Scientist: The site on this DUF192 domain-containing protein from Actinomycetes is mostly loops, mixing exposed backbone and greasy side chains with several arginines. How does a nanobody cover the greasy parts while satisfying the polar ones?

The target sequence is: MARWENGAGVLYGAEGGIPLEIAASYRARARGLLGRDGIDGALLLTPASGVHTFRMRFAIDVAYLSRDLTVLAVRTMRPGRLGLPRLRARHVLETEAGAMARWGVRPGLRLGVEVSG

The starting nanobody is: QVQLVESGGGLVQAGGSLRLSCAASGFTISNYLMAWFRRAPGKEREFVAAIFVGSGITYYADSVKGRFTISRDHAKNTVSLQMNSLRPEDTAVYYCAAFRNEGYVRVFLKELKYWGQGTRVTVSA

Predicted starting complex, target first:
């Protein structure tokens, strides 16, 4: 897909299909998971090369993804932190803290996205 | 042309203070997240402090919290880093960086932009 749009989908390449929300618009990316107390699946922020967790209510796992959805790095971030931006990152994937380990999301893994609707 | 120029580095004794400055030209810092990073010899760059220039909200790495203060000056188009109670482990080249903040609360668009050439800080025992 040459351009991403807000929506829903499924994340593949890790263990099982993971429910995916896609935030592609300026407003959706600006909000991210603000105002929530958790997330059951994953949120893809695209385009993005870095995030901060200022004003977040819960800790998250953050995966930095290359243009082809290869995992470059995974970090757990508590609220109130600024992540180091990564030059090769074109997407950021966010989950509840601990979920990336449970799902086998690690550097070098190539993920896939199936967009719904 | 767009430029960030750091200044104010030097040699200082442990326990001393130093004030770094980052002057921006070619763009107005008001819509940016401005940050200081540092690189100690043999180490990777690490985050030090950041300020959302528009709102004035600041954040600090745990290692410098309570000792360093980041501030902005809209009129001079600069950010500064006041470094107090300096320790030998604060020895590094300090870089100013600008990240576009187009009203984003959470996400950088990382065309990301500009790094200065750095200013060296040496803290002697």
């Amino acid at each position: 897909m040459a351009r991403w749009e807000n929506g829903a989908g499924v994340l593949y390449g890790a263990e099982g299909g993971i429910p995916l929300e896609i935030a592609a618009s300026y407003r959706a990316r600006a909000r991210g998971l603000l105002g929530r107390d958790g997330i059951d699946g994953a949120l893809l922020l695209t385009p993005a090369s870095g995030v901060h967790t200022f004003r977040m209510r819960f800790a998250i796992d953050v995966a930095y993804l290359s243009r082809d959805l290869t995992v470059l790095a995974v970090r757990t971030m508590r609220p109130g932190r600024l992540g180091l931006p990564r030059l090769r990152a074109r997407h950021v994937l966010e989950t509840e803290a601990g979920a990336m380990a449970r799902w086998g999301v690690r550097p070098g893994l190539r993920l896939g996205v199936e967009v719904s609707g | 042309q767009v430029q960030l120029v750091e200044s104010g580095g030097g040699l200082v004794q442990a326990g001393g203070s130093l004030r770094l400055s980052c002057a921006a030209s070619g763009f107005t810092i008001s819509n940016y997240l401005m940050a200081w990073f540092r690189r100690a010899p043999g180490k990777e760059r690490e985050f030090v402090a950041a300020i959302f220039v528009g709102s004035g909200i600041t954040y600090y790495a745990d290692s410098v919290k309570g000792r360093f203060t980041i501030s902005r000056d809209h009129a001079k188009n600069t950010v500064s880093l006041q470094m107090n109670s300096l320790r030998p482990e604060d020895t590094a080249v300090y870089y100013c960086a600008a990240f576009r903040n187009e009203g984003y609360v959470r996400v950088f668009l990382k065309e990301l932009k500009y790094w200065g050439q750095g200013t060296r800080v040496t803290v002697s025992a």

Colleague: Nothing here is measured in a lab: the structures and the effects of edits are all computed predictions. Numbering runs sequentially along each chain, not by an antibody scheme. Each design edits the best nanobody so far, the template, and is compared with it.

Scientist: What do Y59M/V105M, in CDR2 and CDR3, do?

Colleague: They are predicted to be tolerated, and the template stays. Binder residue 59 leaves target F54 for target R81 and L82. M105 keeps the backbone hydrogen bond to target H52, and its longer side chain adds packing against target Y26 and A30. Other contacts shift too, with no net benefit.

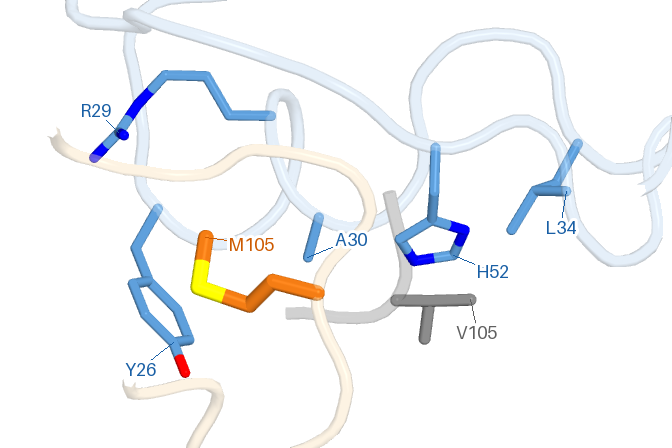
V105M beside target Y26, A30 and H52, with the old side chain gray, the new one orange and target residues blue. These views use one predicted model apiece and draw its polar contacts as dashes; only those that persist from model to model count as bonds in the text.

Scientist: And Y59F in CDR2 with R106S/F108M in CDR3?

Colleague: That design is predicted to bind worse. It has no reliable pose, so only the old contacts guide us: binder Y59 touches target F54, R106 forms a salt bridge with target E94, and F108 lies along target G50 to H52. Serine cannot replace arginine's charge, but the three edits aren't separated.

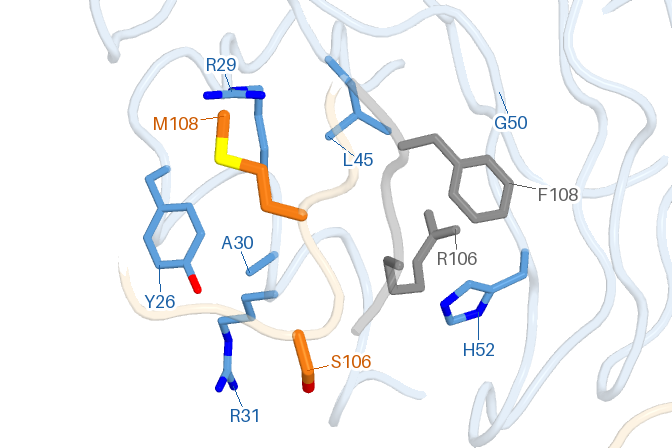
R106S/F108M laid onto the template's pose, near target A30, G50 and H52.

Scientist: What about Y59L alone?

Colleague: It is predicted to be damaging. Tyrosine rests against target F54, while leucine's placement is uncertain. Perhaps a branched side chain fits less well than a ring or a flexible methionine.

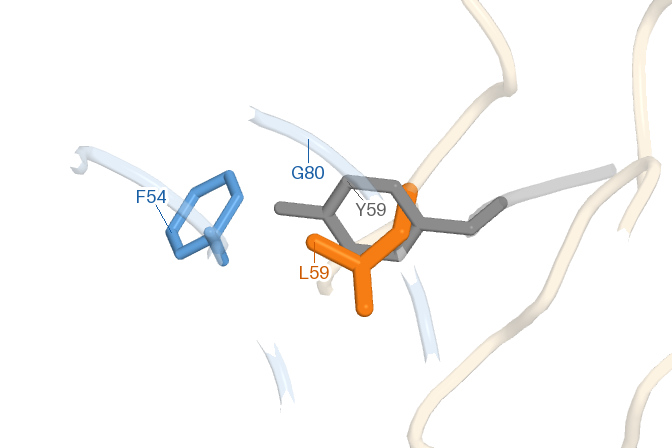
Y59L with target F54 and G80.

Scientist: How does K110T, in CDR3, fare?

Colleague: It is predicted to be advantageous and enters the template. Lysine offers only a backbone hydrogen bond to target S49. Threonine keeps it, adds a side-chain bond to the same serine and touches target L87. A compact side chain seems to suit this spot.

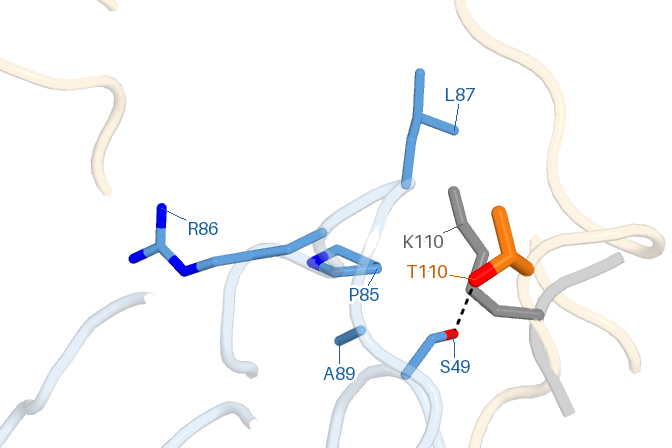
K110T with target S49, R86 and L87.

Scientist: And Y59L, now that T110 is present?

Colleague: Again it is predicted to bind worse, with no dependable pose. The same result in two backgrounds suggests that leucine is a poor substitute for tyrosine against target F54.

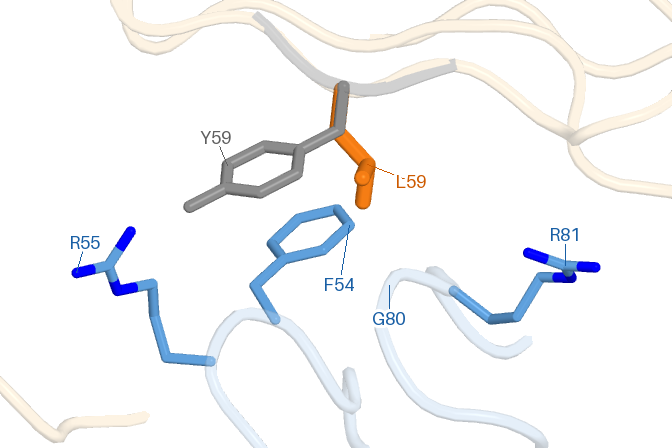
Y59L laid onto the template's pose, near target F54, R55 and R81.

Scientist: What happens with L33F/A50L/F52W/T110L, across all three CDRs?

Colleague: The set is predicted to be damaging. In the template, L33, A50 and F52 all meet target F54, and T110 bonds to target S49. Enlarging three neighbours of one ring may crowd it, though there is no trustworthy pose to confirm that.

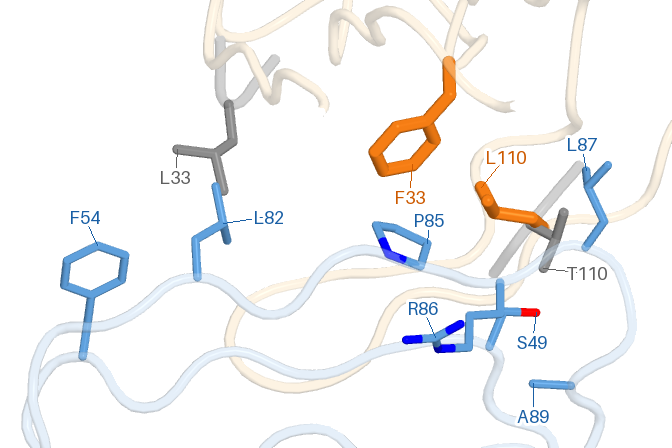
T110L/L33F with target S49, F54, L82 and L87.

Scientist: What about I57D/E102I, in CDR2 and CDR3?

Colleague: This design is predicted to bind better and becomes the template. Binder I57 has no stable partner, whereas aspartate forms a salt bridge with target R55. Residue 102 gives up a glancing contact with target Y26, and binder Y104 settles against target F54.

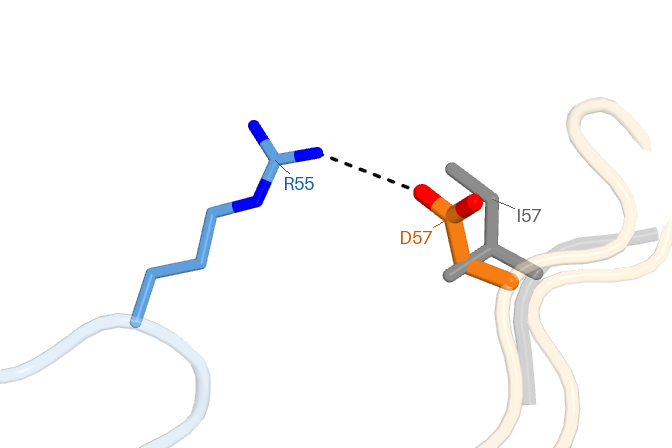
I57D with target R55.

Scientist: What if I102E puts that glutamate back?

Colleague: The reversal is predicted to be tolerated, and the template keeps I102. Glutamate grazes target Y26, and binder Y104 loses its packing on target F54 at no evident cost. That points to D57, probably through its charge pairing, as the source of the preceding gain.

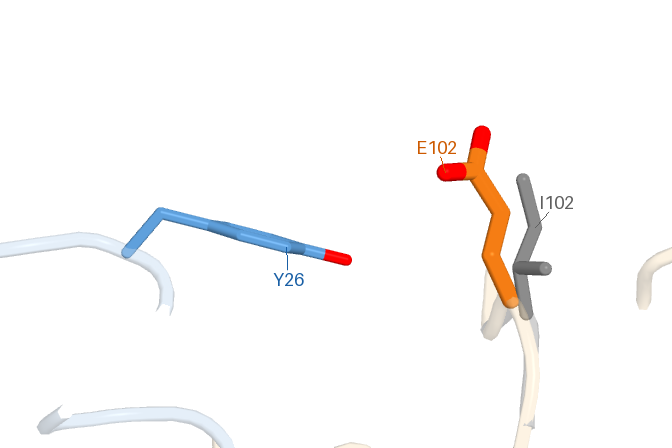
I102E with target Y26.

Scientist: How about L33Y/L109F, in CDR1 and CDR3?

Colleague: The design is predicted to bind far worse. Binder L33 normally sits against target F54 and L82, and L109 against target P47 and A48. Rings may be too bulky at one or both places, but their positions can't be modelled with confidence.

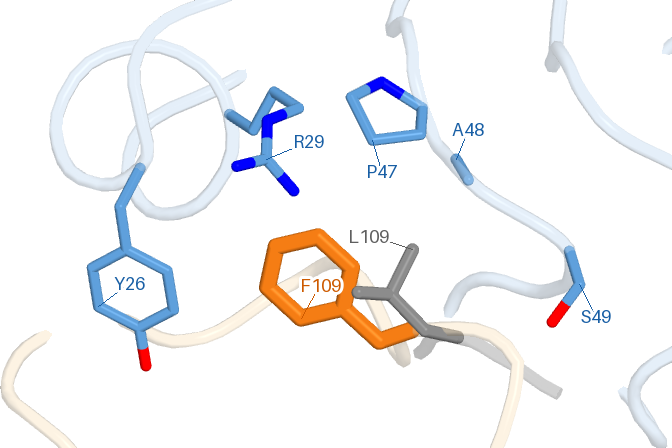
L109F with target P47, A48 and S49.

Scientist: What does F108L, in CDR3, do alone?

Colleague: It is predicted to be tolerated, leaving the template unchanged. Leucine preserves the backbone pairing with target S49 and G50 and the packing on target G50, V51 and L82, and also reaches target P85. An aromatic ring appears optional here, perhaps because leucine covers much the same nonpolar surface.

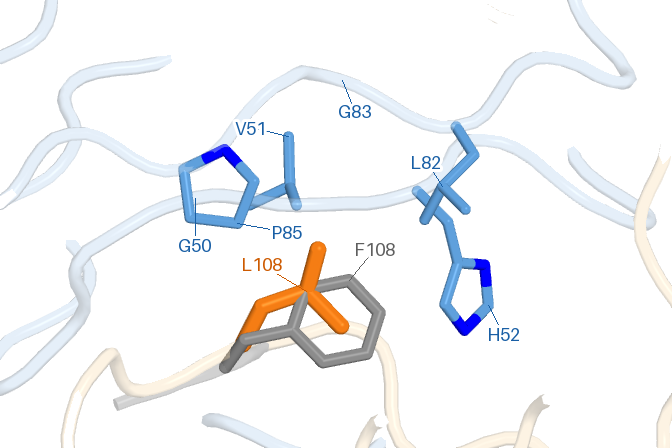
F108L with target G50, V51, L82 and P85.

Scientist: And L33F/D57I/Y59H/V105L, spread over the three CDRs?

Colleague: These are predicted to be severely damaging, and no clear pose emerges. Isoleucine cannot keep aspartate's salt bridge to target R55. The other edits alter two partners of target F54 and the valine lying against target Y26 and A30, so the blame can't be assigned to any one of them.

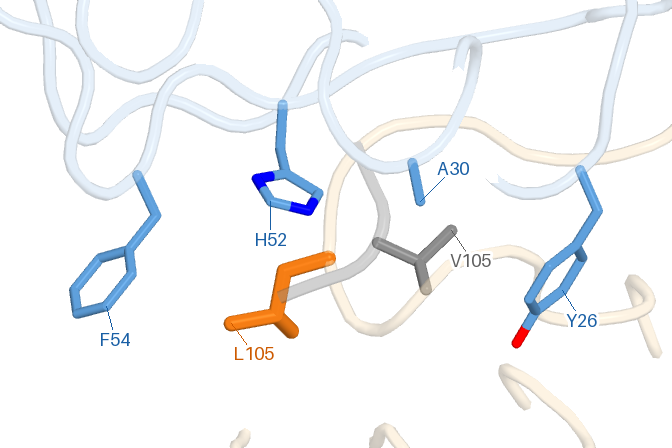
V105L with target Y26, A30 and H52.

Scientist: What comes of Y104Q/V105S/F108L/T110E, all in CDR3?

Colleague: Together they are predicted to be advantageous, and all four enter the template. Q104 gives up tyrosine's packing on target F54 and R55, keeps a hydrogen bond to that arginine and adds a backbone bond to target H52. S105 loses contact with target Y26, L108 gains target P85, and E110 still meets target S49 and L87. Binder framework R45 comes away from target L84. These contacts don't clearly explain the gain.

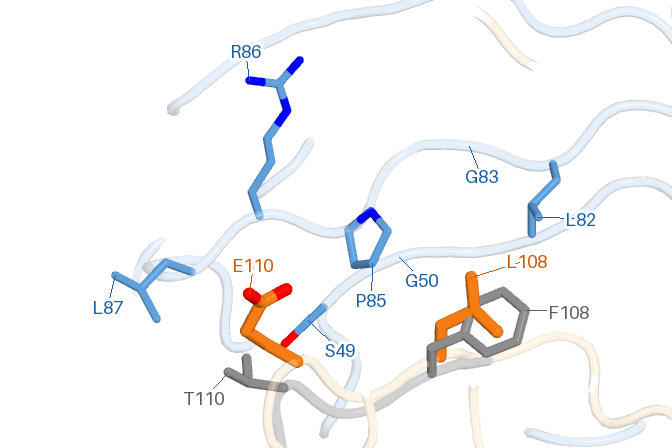
F108L/T110E with target S49, G50, P85 and L87.

Scientist: And L108F/E110T/K113T, in the same loop?

Colleague: This design is predicted to bind better and takes over as the template. F108 trades target P85 for target H52, and T110 adds hydrogen bonds to target S49 and the backbone of target R86. Residue 113 largely withdraws from target P85, while binder R45 regains target L84. The added bonds may help, but no edit is isolated.

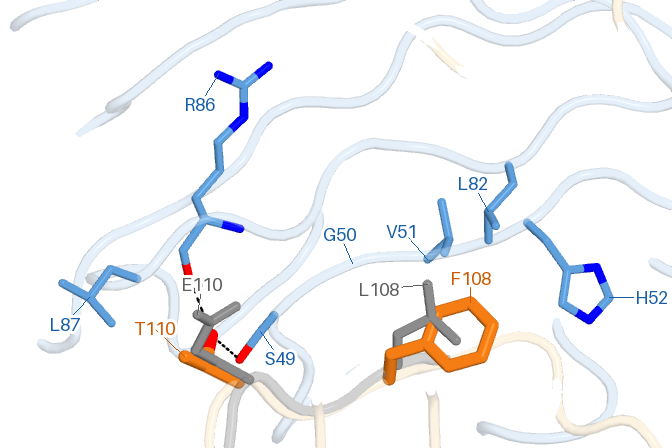
L108F/E110T with target S49, H52, R86 and L87.

Scientist: What does T110V do?

Colleague: It is predicted to be neutral, so T110 stays. Valine has threonine's shape without the hydroxyl. It loses the side-chain hydrogen bonds to target S49 and R86, but keeps the backbone bond to target S49 and nestles against that serine and target L87. The hydroxyl therefore seems dispensable.

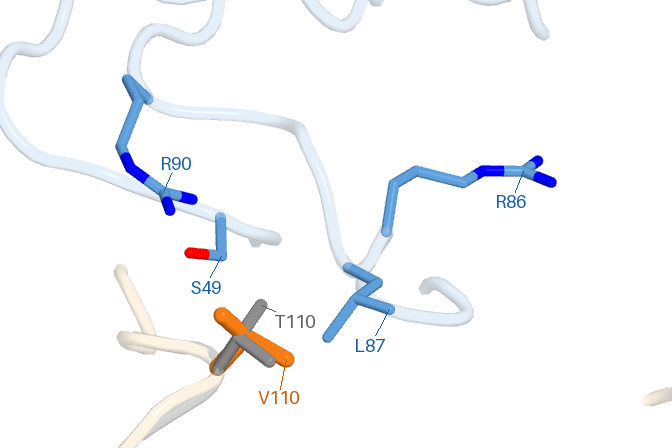
T110V with target S49, R86 and L87.

Scientist: Back in CDR2, what about Y59E?

Colleague: It is predicted to be damaging. Glutamate still touches target F54, so the contacts alone don't explain it. A carboxylate is plausibly a poorer neighbour for that nonpolar ring than tyrosine is.

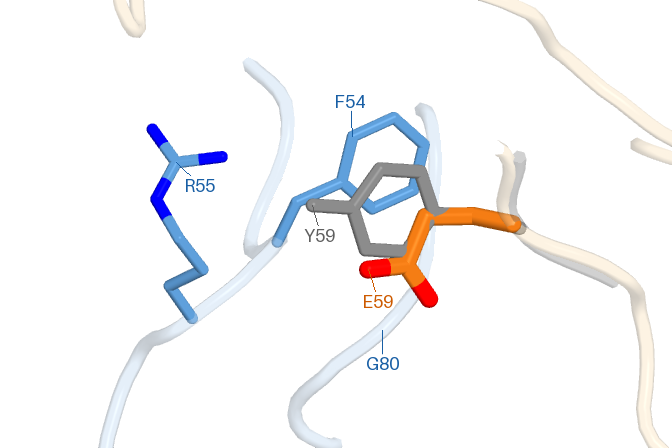
Y59E with target F54, R55 and G80.

Scientist: How do R106V/T113I, in CDR3, compare?

Colleague: That design is predicted to bind far worse. V106 retains the backbone pairing with target A30 and H52, but loses the salt bridge to target E94, the side-chain bond to target H52's backbone and the packing on target M56. Neighbouring contacts with target Y26 and H52 go too, while I113 leans on target P85. Losing arginine's reach and charge is the likelier cause, though the edits come together.

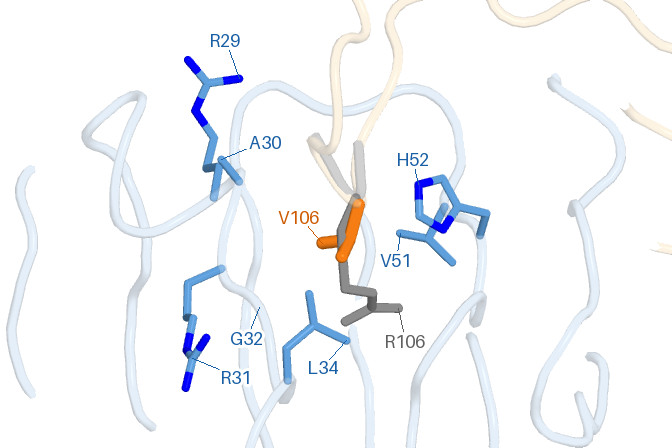
R106V with target A30, R31, L34 and H52.

Scientist: What about A50K/Y59M/F99I/S105A, in CDR2 and CDR3?

Colleague: That combination is predicted to be severely damaging, and its pose is unresolved. In the template, A50 and Y59 flank target F54, F99 covers target L82 and P85, and S105 meets target Y26 and A30. A long, charged lysine in alanine's place is one suspect among the four.

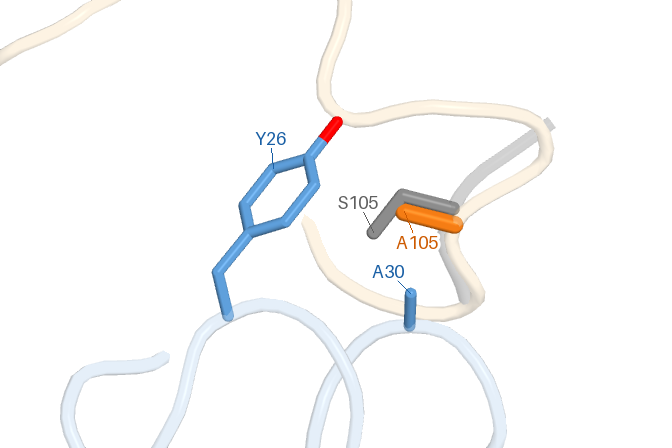
S105A with target Y26 and A30.

Scientist: And Q104G/F108L, in CDR3?

Colleague: They are predicted to be tolerated, and the template stands. Glycine loses the hydrogen bond to target R55 but keeps the backbone bond to target H52, and leucine again preserves the pairing with target S49 and G50. At 104, the backbone may matter more than the side chain.

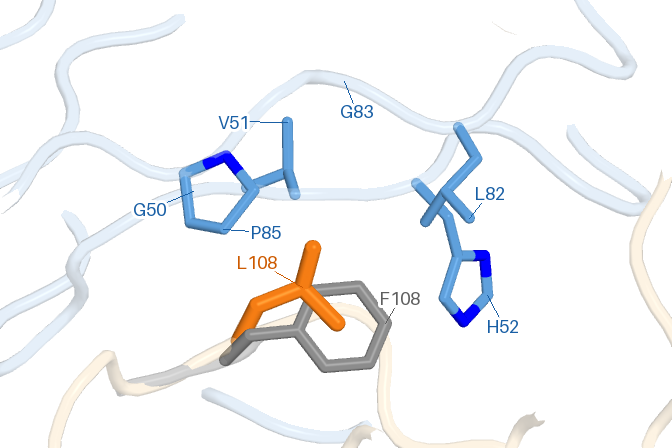
F108L with target G50, V51, L82 and P85.

Scientist: Which design is best overall?

Colleague: The one carrying I57D/E102I/Y104Q/V105S/K110T/K113T. It is predicted to bind far better than the start, with a confidently modelled interface. The framework takes part as well: binder F37, F47 and W115 lie against the target's R81 to P85 loop, binder E44 pairs with target R75 and R86, and binder D62 with target R78 and R81.

Its sequence is: QVQLVESGGGLVQAGGSLRLSCAASGFTISNYLMAWFRRAPGKEREFVAAIFVGSGDTYYADSVKGRFTISRDHAKNTVSLQMNSLRPEDTAVYYCAAFRNIGQSRVFLTELTYWGQGTRVTVSA

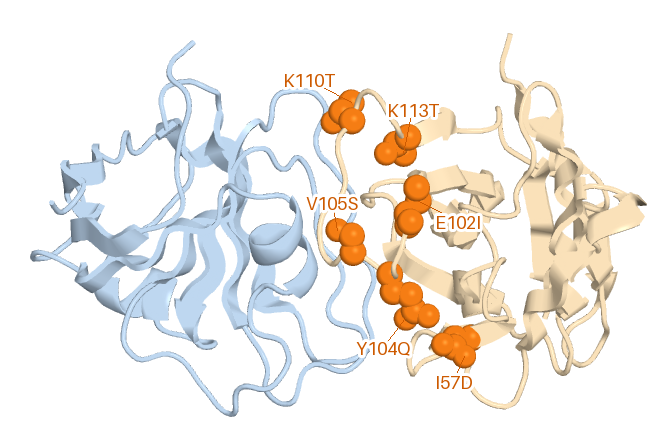
The whole final complex, with the target pale blue, the binder pale orange and side chains that differ from the start as orange spheres.

Scientist: So what does this target want from a binder?

Colleague: The predictions favor a CDR3 whose residues 104 to 110 run along the target's S49 to H52 loop, making backbone hydrogen bonds. They favor arginine at 106 reaching target E94, phenylalanine or leucine at 108, and compact threonine or valine at 110, with binder V107 and L109 supplying aliphatic packing. Around target F54 they favor binder L33, A50, F52 and Y59, with aspartate at 57 facing target R55.

They disfavor leucine or glutamate at 59. Designs that replace R106, or put larger side chains at 33, 50, 52 or 109, are also predicted to bind worse, although those warnings rest on combined edits.